# Mutations in a minibinder against a tomato leucine-rich repeat protein

The target is the leucine-rich repeat-containing N-terminal plant-type domain-containing protein of Solanum lycopersicum.

Target sequence: MHVIALTDNYLTGNLPITICDHLPDLKGLYLCKNSLDGVIPPNLEKCRKLQKLELGDNEFIGTLPRELANLTALTYLYISDLHLEGEIPMEFGNLQKLHELDLAQNEVTGSVPHNIFNMSALQNIDFGENKLSGKQAAQPTPYKCTLLAKLRYLDHLNLS

Starting binder sequence: MKKKKISFSEAKSEFEKYVEEHKLLDNKDQILLILMLFSQIGQTDDEEEKEKLKKIVLSVAKEMMKDKKDEELKKEFDEFVKKLLEGK

Structure prediction before any mutation:
Amino acid sequence: MHVIALTDNYLTGNLPITICDHLPDLKGLYLCKNSLDGVIPPNLEKCRKLQKLELGDNEFIGTLPRELANLTALTYLYISDLHLEGEIPMEFGNLQKLHELDLAQNEVTGSVPHNIFNMSALQNIDFGENKLSGKQAAQPTPYKCTLLAKLRYLDHLNLS
Amino acid sequence: MKKKKISFSEAKSEFEKYVEEHKLLDNKDQILLILMLFSQIGQTDDEEEKEKLKKIVLSVAKEMMKDKKDEELKKEFDEFVKKLLEGK
């Protein structure tokens, strides 16, 4: 199984910490526009094939886990419009395949780590509407959490 | 396309009633994971992927019950989850 796409599904509670234990081949996790709460689990690092992670527009709290930087296949990270706090981990500069990084509308503090500006694949970045300090807080903000990716679904097929 | 499959809403409701009636609500991680997997099965159009997801649901359900002492409840729960996955 490569994709879980449950954007706008009225999910509540904490993101299951065992999700990657059961879905180790997951490439896309799209959970925007739910009511998920608690912390973003560091255990998401175990989904080593994950390319797209969208958790925006939920009730997540706490800090950004530095372990997300171990998702080296990641190309899209959308975690906007949450209640995140603390600083951006400098380890996020390790995400060398990342094209889009959206952290807008949180309570993130400190300054943007310098090495993020050296990420050569990064095309779109949004740190707007946070508590970031210094010159980095004045950067143009290009994007919003996408409500995303048309869920394709069919009615259930009979298995026999 | 008049298929008598249980929708995500129906499967979720039946599963939630069962876990409440049998006092299983303390397994929140496994409960939410199973509900997410039911929803994804309903949206999956590849039959091979559906079967993989169904096997994962059964695996999580067994994990949910592994420390329970009531062997009859374990059997009933396993059969209940299998019934939901068949989608009558």

All complexes described here are computational models, and every binding outcome is predicted from them rather than measured.

## Step 1: Ser39 to Ala

In the starting design, the first reference, Ser39 of binder helix 2 rests against target Leu6. If Ala is introduced here, binding is predicted to improve. Ala39 keeps the Leu6 contact while the binder shifts position; a methyl group probably suits this nonpolar neighbor better than a hydroxyl. The variant becomes the reference.

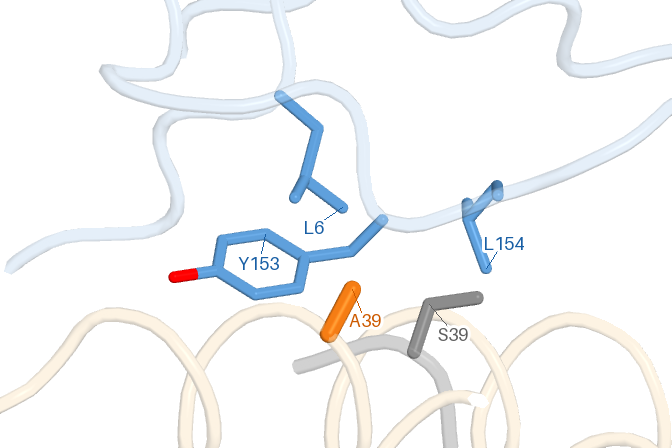
Ser39 to Ala near target Leu6, Tyr153 and Leu154, with the old side chain gray, the new one orange and target residues blue. These views use one predicted model apiece and draw its polar contacts as dashes; the text goes by what most predictions agree on, which may be fewer bonds.

## Step 2: Leu32 to Phe

Binder Leu32, in helix 2, lies against target Pro16. Its mutation to Phe is expected to lower affinity. The ring reaches target Thr12 and Leu36 as well as Pro16, but binder Met36 loses target Leu11 and binder Leu37 loses target Leu23. The added bulk may disturb neighboring packing, and Leu32 stays.

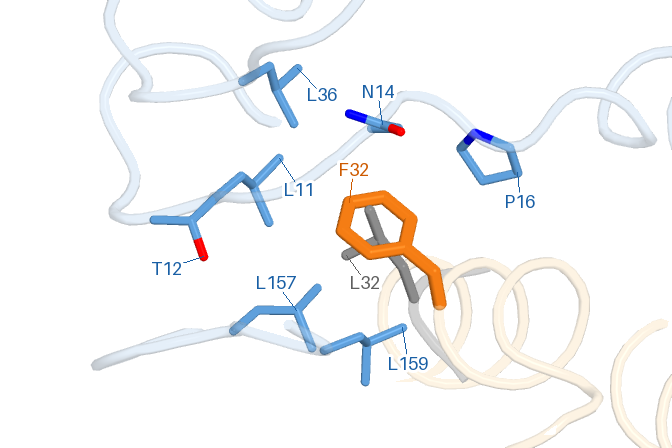
Leu32 to Phe near target Leu11, Thr12, Pro16 and Leu36.

## Step 3: Phe8 to Met

Phe8, in binder helix 1, contacts target Leu154. Mutating it to Met yields a binder predicted to grip the target about as firmly as the reference. Met8 only grazes target Tyr153, and binder Gln43 loses its own contact with that residue. These contacts seem to contribute little, and the mutation is not retained.

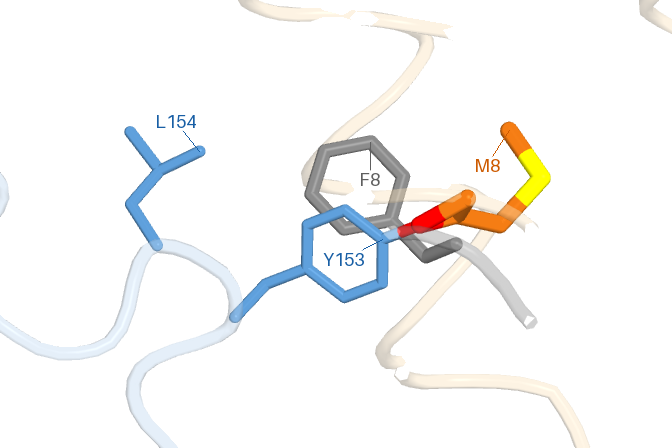
Phe8 to Met beside target Tyr153 and Leu154.

## Step 4: Asp29 to Trp

Asp29, in binder helix 2, touches target Pro16 and hydrogen-bonds to target Thr18 and the Ile17 backbone. If Trp replaces it, predicted binding weakens greatly. The variant cannot be placed reliably on the target, so its contacts are unknown. A bulky indole probably cannot substitute for a small hydrogen-bond acceptor here. Asp29 stays.

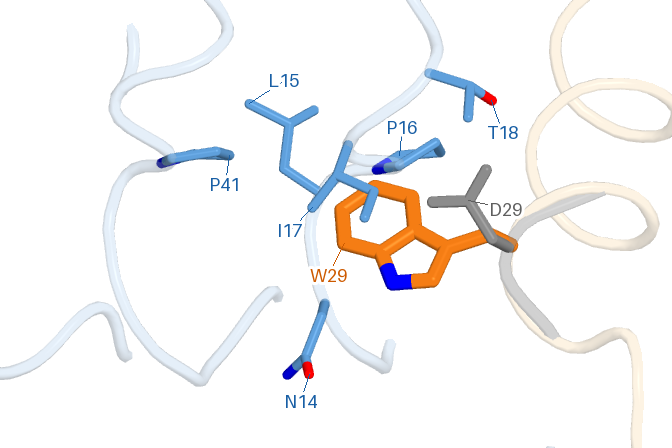
Asp29 to Trp, superimposed on the reference pose, near target Pro16, Ile17 and Thr18.

## Step 5: Val60 to Ile and Glu63 to Lys

Both residues sit in binder helix 3 and meet target His22, Val60 through packing and Glu63 through hydrogen bonding. Ile60 and Lys63 together are expected to reduce affinity. Ile60 still contacts His22, whereas Lys63 merely brushes it. Loss of the acceptor at position 63 is a plausible cause, although neither mutation is tested alone. Both are discarded.

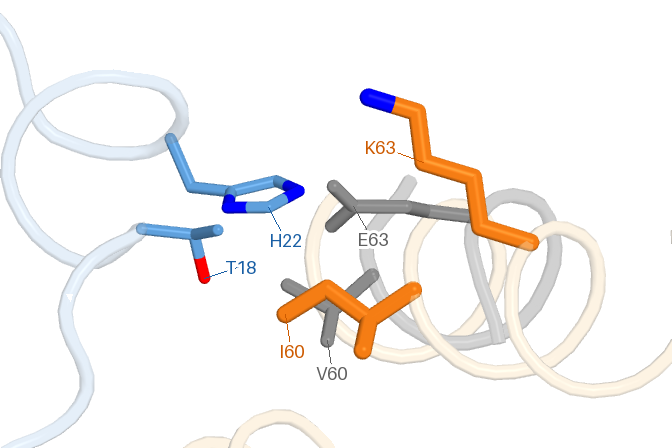
Val60 to Ile and Glu63 to Lys near target Thr18 and His22.

## Step 6: Ile31 to Met and Ala39 to Lys

In binder helix 2, Ile31 has no stable target contact and Ala39 touches target Leu6. Introducing Met31 and Lys39 yields a binder modelled to grip less firmly than the reference. Met31 remains unengaged, while Lys39 contacts target Leu6 and hydrogen-bonds to target Asn9. The binder moves, and its Gln43 leaves target Tyr153. A long, charged residue may fit poorly beside Leu6, though Met31 could also contribute. Neither is kept.

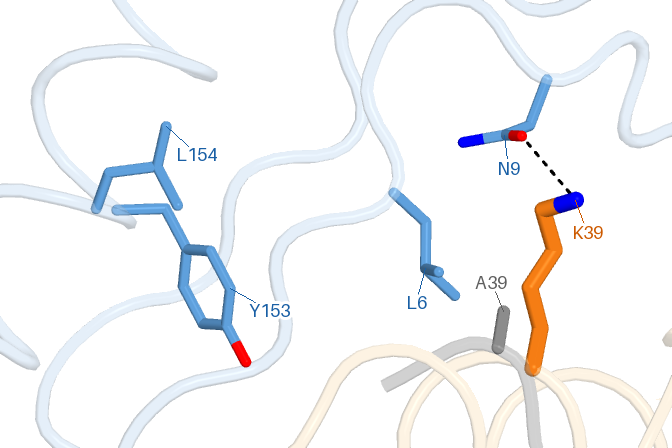
Ala39 to Lys near target Leu6, Asn9 and Tyr153.

## Step 7: Leu32 to Phe and Gln43 to Leu

Binder Leu32 contacts target Pro16; Gln43, further along helix 2, touches target Tyr153 and hydrogen-bonds to the target Ala5 backbone. If Phe32 and Leu43 are introduced, binding is predicted to weaken. In a shifted pose, Phe32 meets target Pro16, Leu36 and Leu159, and Leu43 meets target Leu151. The Ala5 bond disappears, and binder Met36 again loses target Leu11. Because Phe32 is unfavorable alone, the effect of Leu43 is unresolved. The reference stands.

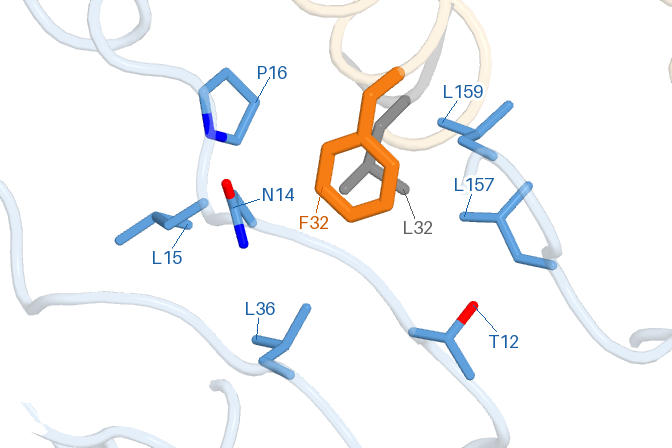
Leu32 to Phe in the double mutant, near target Pro16, Leu36 and Leu159.

## Step 8: Ile31 to Pro

Binder Ile31 makes no lasting contact with the target. Pro at this position is expected to lower affinity. Pro31 makes none either, but the pose changes and binder Gln43 loses target Tyr153. Proline lacks a backbone amide hydrogen and may distort helix 2, which carries much of the interface. Ile31 is retained.

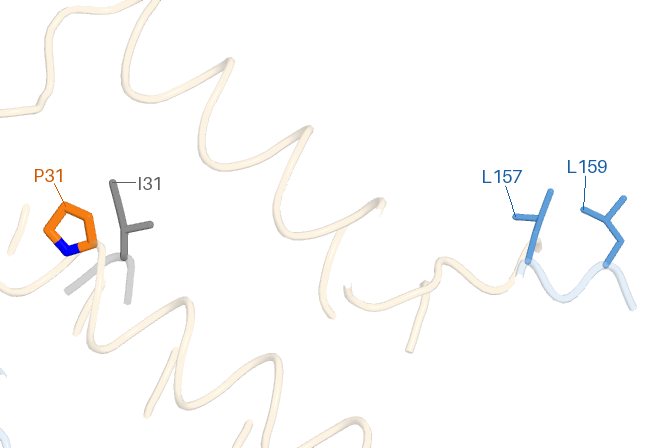
Ile31 to Pro with target Leu157 and Leu159.

## Step 9: Leu32 to Tyr and Leu37 to Val

In binder helix 2, Leu32 and Leu37 touch target Pro16 and Leu23, respectively. Mutating them to Tyr and Val yields a binder with a looser predicted grip than the reference. The binder repositions, with Tyr32 against target Gly13, Asn14 and Pro16 and Val37 out of steady contact. Binder Met36 loses target Leu11, as it does with Phe32, suggesting a recurring cost of aromatic bulk, although shortening residue 37 may also matter. Both mutations are dropped.

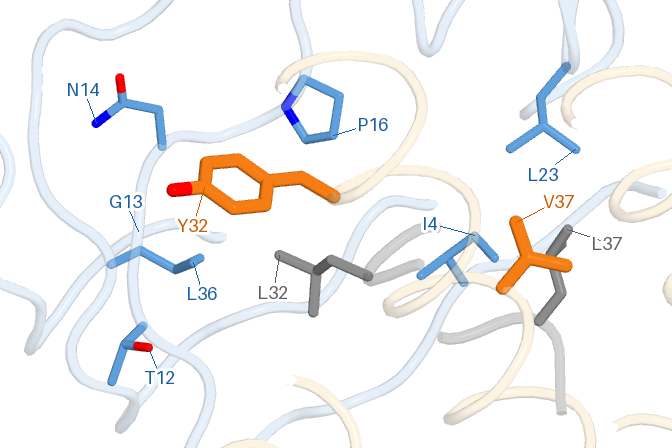
Leu32 to Tyr and Leu37 to Val near target Gly13, Asn14, Pro16 and Leu23.

## Step 10: Leu35 to Gln

Leu35, in binder helix 2, has no consistent partner on the target. If Gln is introduced, predicted binding improves. Gln35 also lacks a partner, and as the pose adjusts, binder Leu37, Gln40 and Gln43 lose target Leu23, Met1 and Tyr153, respectively. The contacts do not explain the gain. This variant becomes the reference.

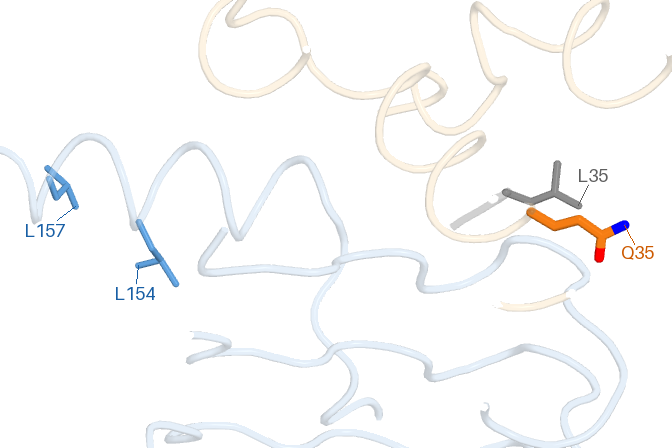
Leu35 to Gln with target Leu154 and Leu157.

## Step 11: Lys4 to Asp and Glu63 to Asp

Lys4, in binder helix 1, does not steadily engage the target, while binder Glu63 touches and hydrogen-bonds to target His22. Asp at both positions is expected to raise affinity. Asp4 stays unengaged and Asp63 preserves the His22 interactions; binder Asp29 gains packing with target Ile17, and binder Gln40 regains target Met1. The shorter acid may seat the binder better, or the more negative charge may help, but the contributions cannot be separated. Both mutations enter the reference.

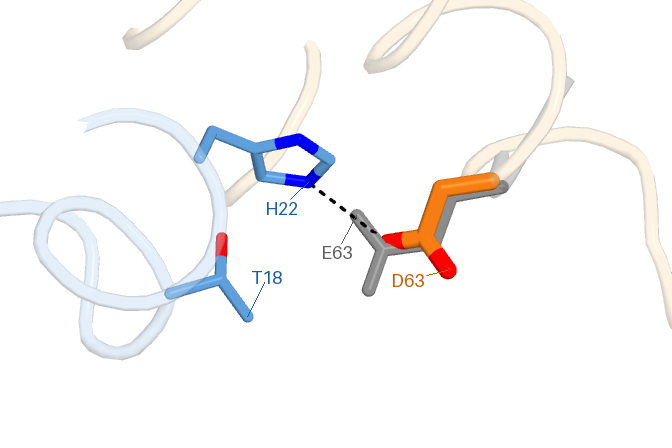
Glu63 to Asp beside target Thr18 and His22.

## Step 12: Met36 to Leu and Leu53 to Asn

Met36, in binder helix 2, nestles among target Leu6, Leu11, Pro16 and Leu31, and Leu53, in helix 3, contacts target Met1. Replacing them with Leu and Asn yields a binder predicted to grip far less firmly than the reference. Binder Leu36 retains only target Leu11, and Asn53 disengages. The pose moves, and binder Asp63 loses its hydrogen bond to target His22. Poorer hydrophobic packing at either or both positions is the likely cause. The pair is rejected.

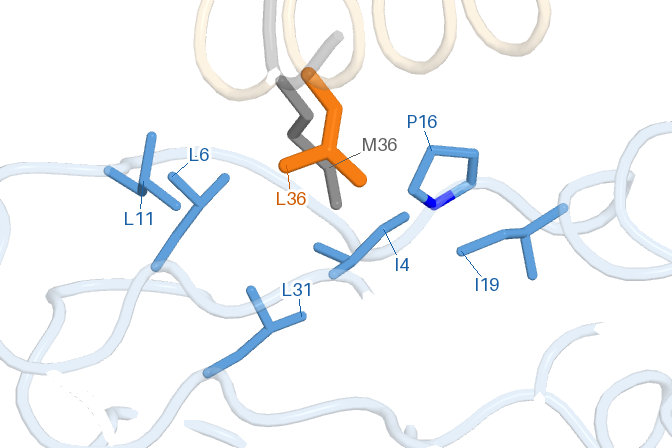
Met36 to Leu among target Leu6, Leu11, Pro16 and Leu31.

## Step 13: Ser9 to Lys

Ser9, in binder helix 1, lacks a persistent target contact. If Lys takes its place, predicted binding stays about the same. Lys9 is likewise away from the target, which probably explains the tolerance, although binder Gln40 loses target Met1. The reference keeps Ser9.

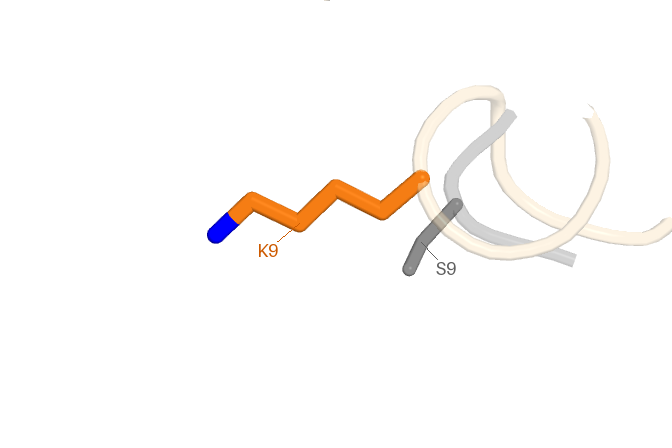
Ser9 to Lys, with no target residue near enough to be drawn.

## Step 14: Ile56 to Val

Ile56, in binder helix 3, rests on target Leu23. Its mutation to Val is expected to leave affinity essentially intact. Val56 touches target His22 and Leu23, and binder Ser59 gains a hydrogen bond to His22, while binder Gln43 loses target Leu148. These changes may offset one another. The mutation is not carried forward.

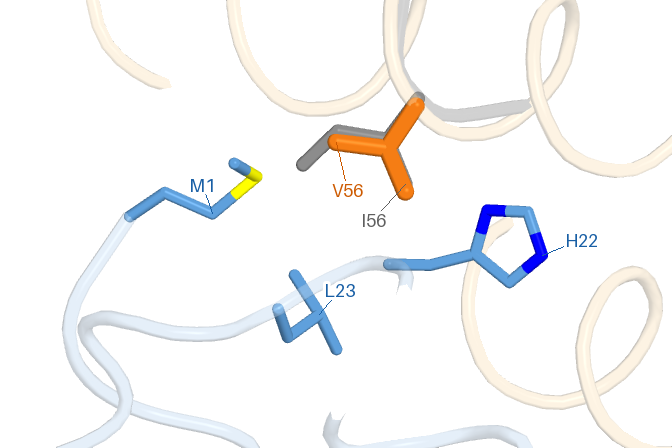
Ile56 to Val near target Met1, His22 and Leu23.

## Step 15: Gln40 to Asn

Gln40, in binder helix 2, lies against target Met1 and Ile4 and hydrogen-bonds to the backbone of Ala5 in a target strand. Mutation to Asn yields a binder whose predicted grip is much weaker than that of the reference. Asn40 keeps Ile4 but bonds to the target Val3 backbone instead, and binder Gln43 loses its interactions with target Ala5, Leu148 and Arg152. The shorter amide probably cannot sustain the same arrangement along the strand. Gln40 stays.

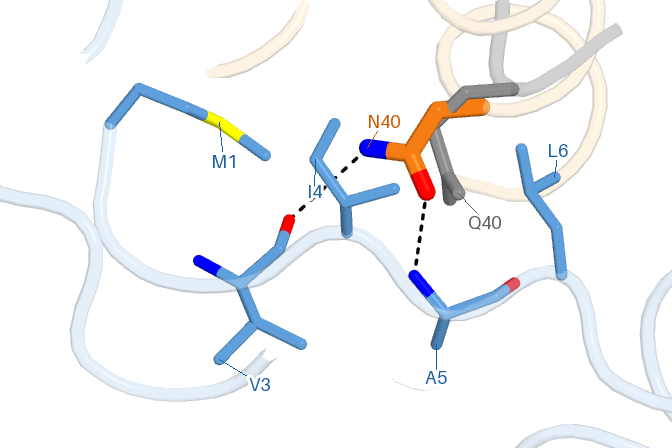
Gln40 to Asn beside target Met1, Val3, Ile4 and Ala5.

## Final design

The best design is the reference from step 11, carrying Lys4 to Asp, Leu35 to Gln, Ser39 to Ala and Glu63 to Asp. It is predicted to bind far better than the starting design, and its interface is modelled with confidence.

Final binder sequence: MKKDKISFSEAKSEFEKYVEEHKLLDNKDQILLIQMLFAQIGQTDDEEEKEKLKKIVLSVAKDMMKDKKDEELKKEFDEFVKKLLEGK

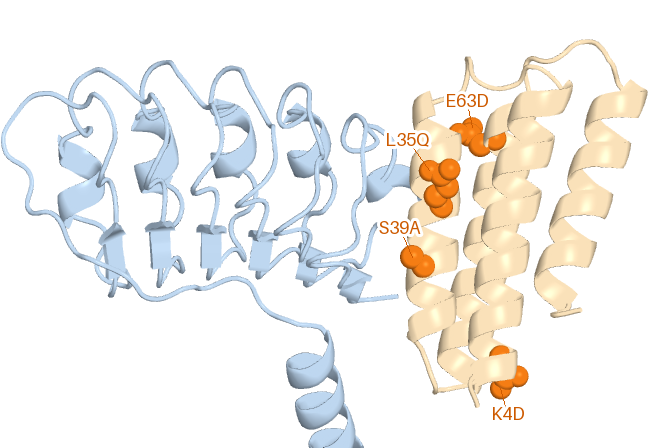
The final complex, with the target pale blue, the binder pale orange and side chains that differ from the start as orange spheres.

The predictions favor a binder whose helix 2 combines a nonpolar center with polar ends. Binder Leu32, Leu33, Met36 and a small Ala39 cover the target surface around Leu6, Leu11 and Pro16. At one end, binder Asp29 accepts hydrogen bonds from target Ile17 and Thr18; at the other, the long amides of binder Gln40 and Gln43 reach the target Ala5 backbone. Binder helix 3 adds nonpolar residues at 53, 56 and 60, with an acid at 63 facing target His22. Gln is preferred to Leu at binder position 35, for reasons that remain unclear.

In the binder, the predictions disfavor Trp at 29, Pro at 31, aromatic rings at 32 and a shorter amide at 40. Lys at 39 or 63, Leu at 36 and Asn at 53 also merit caution, although each is tested only alongside another mutation.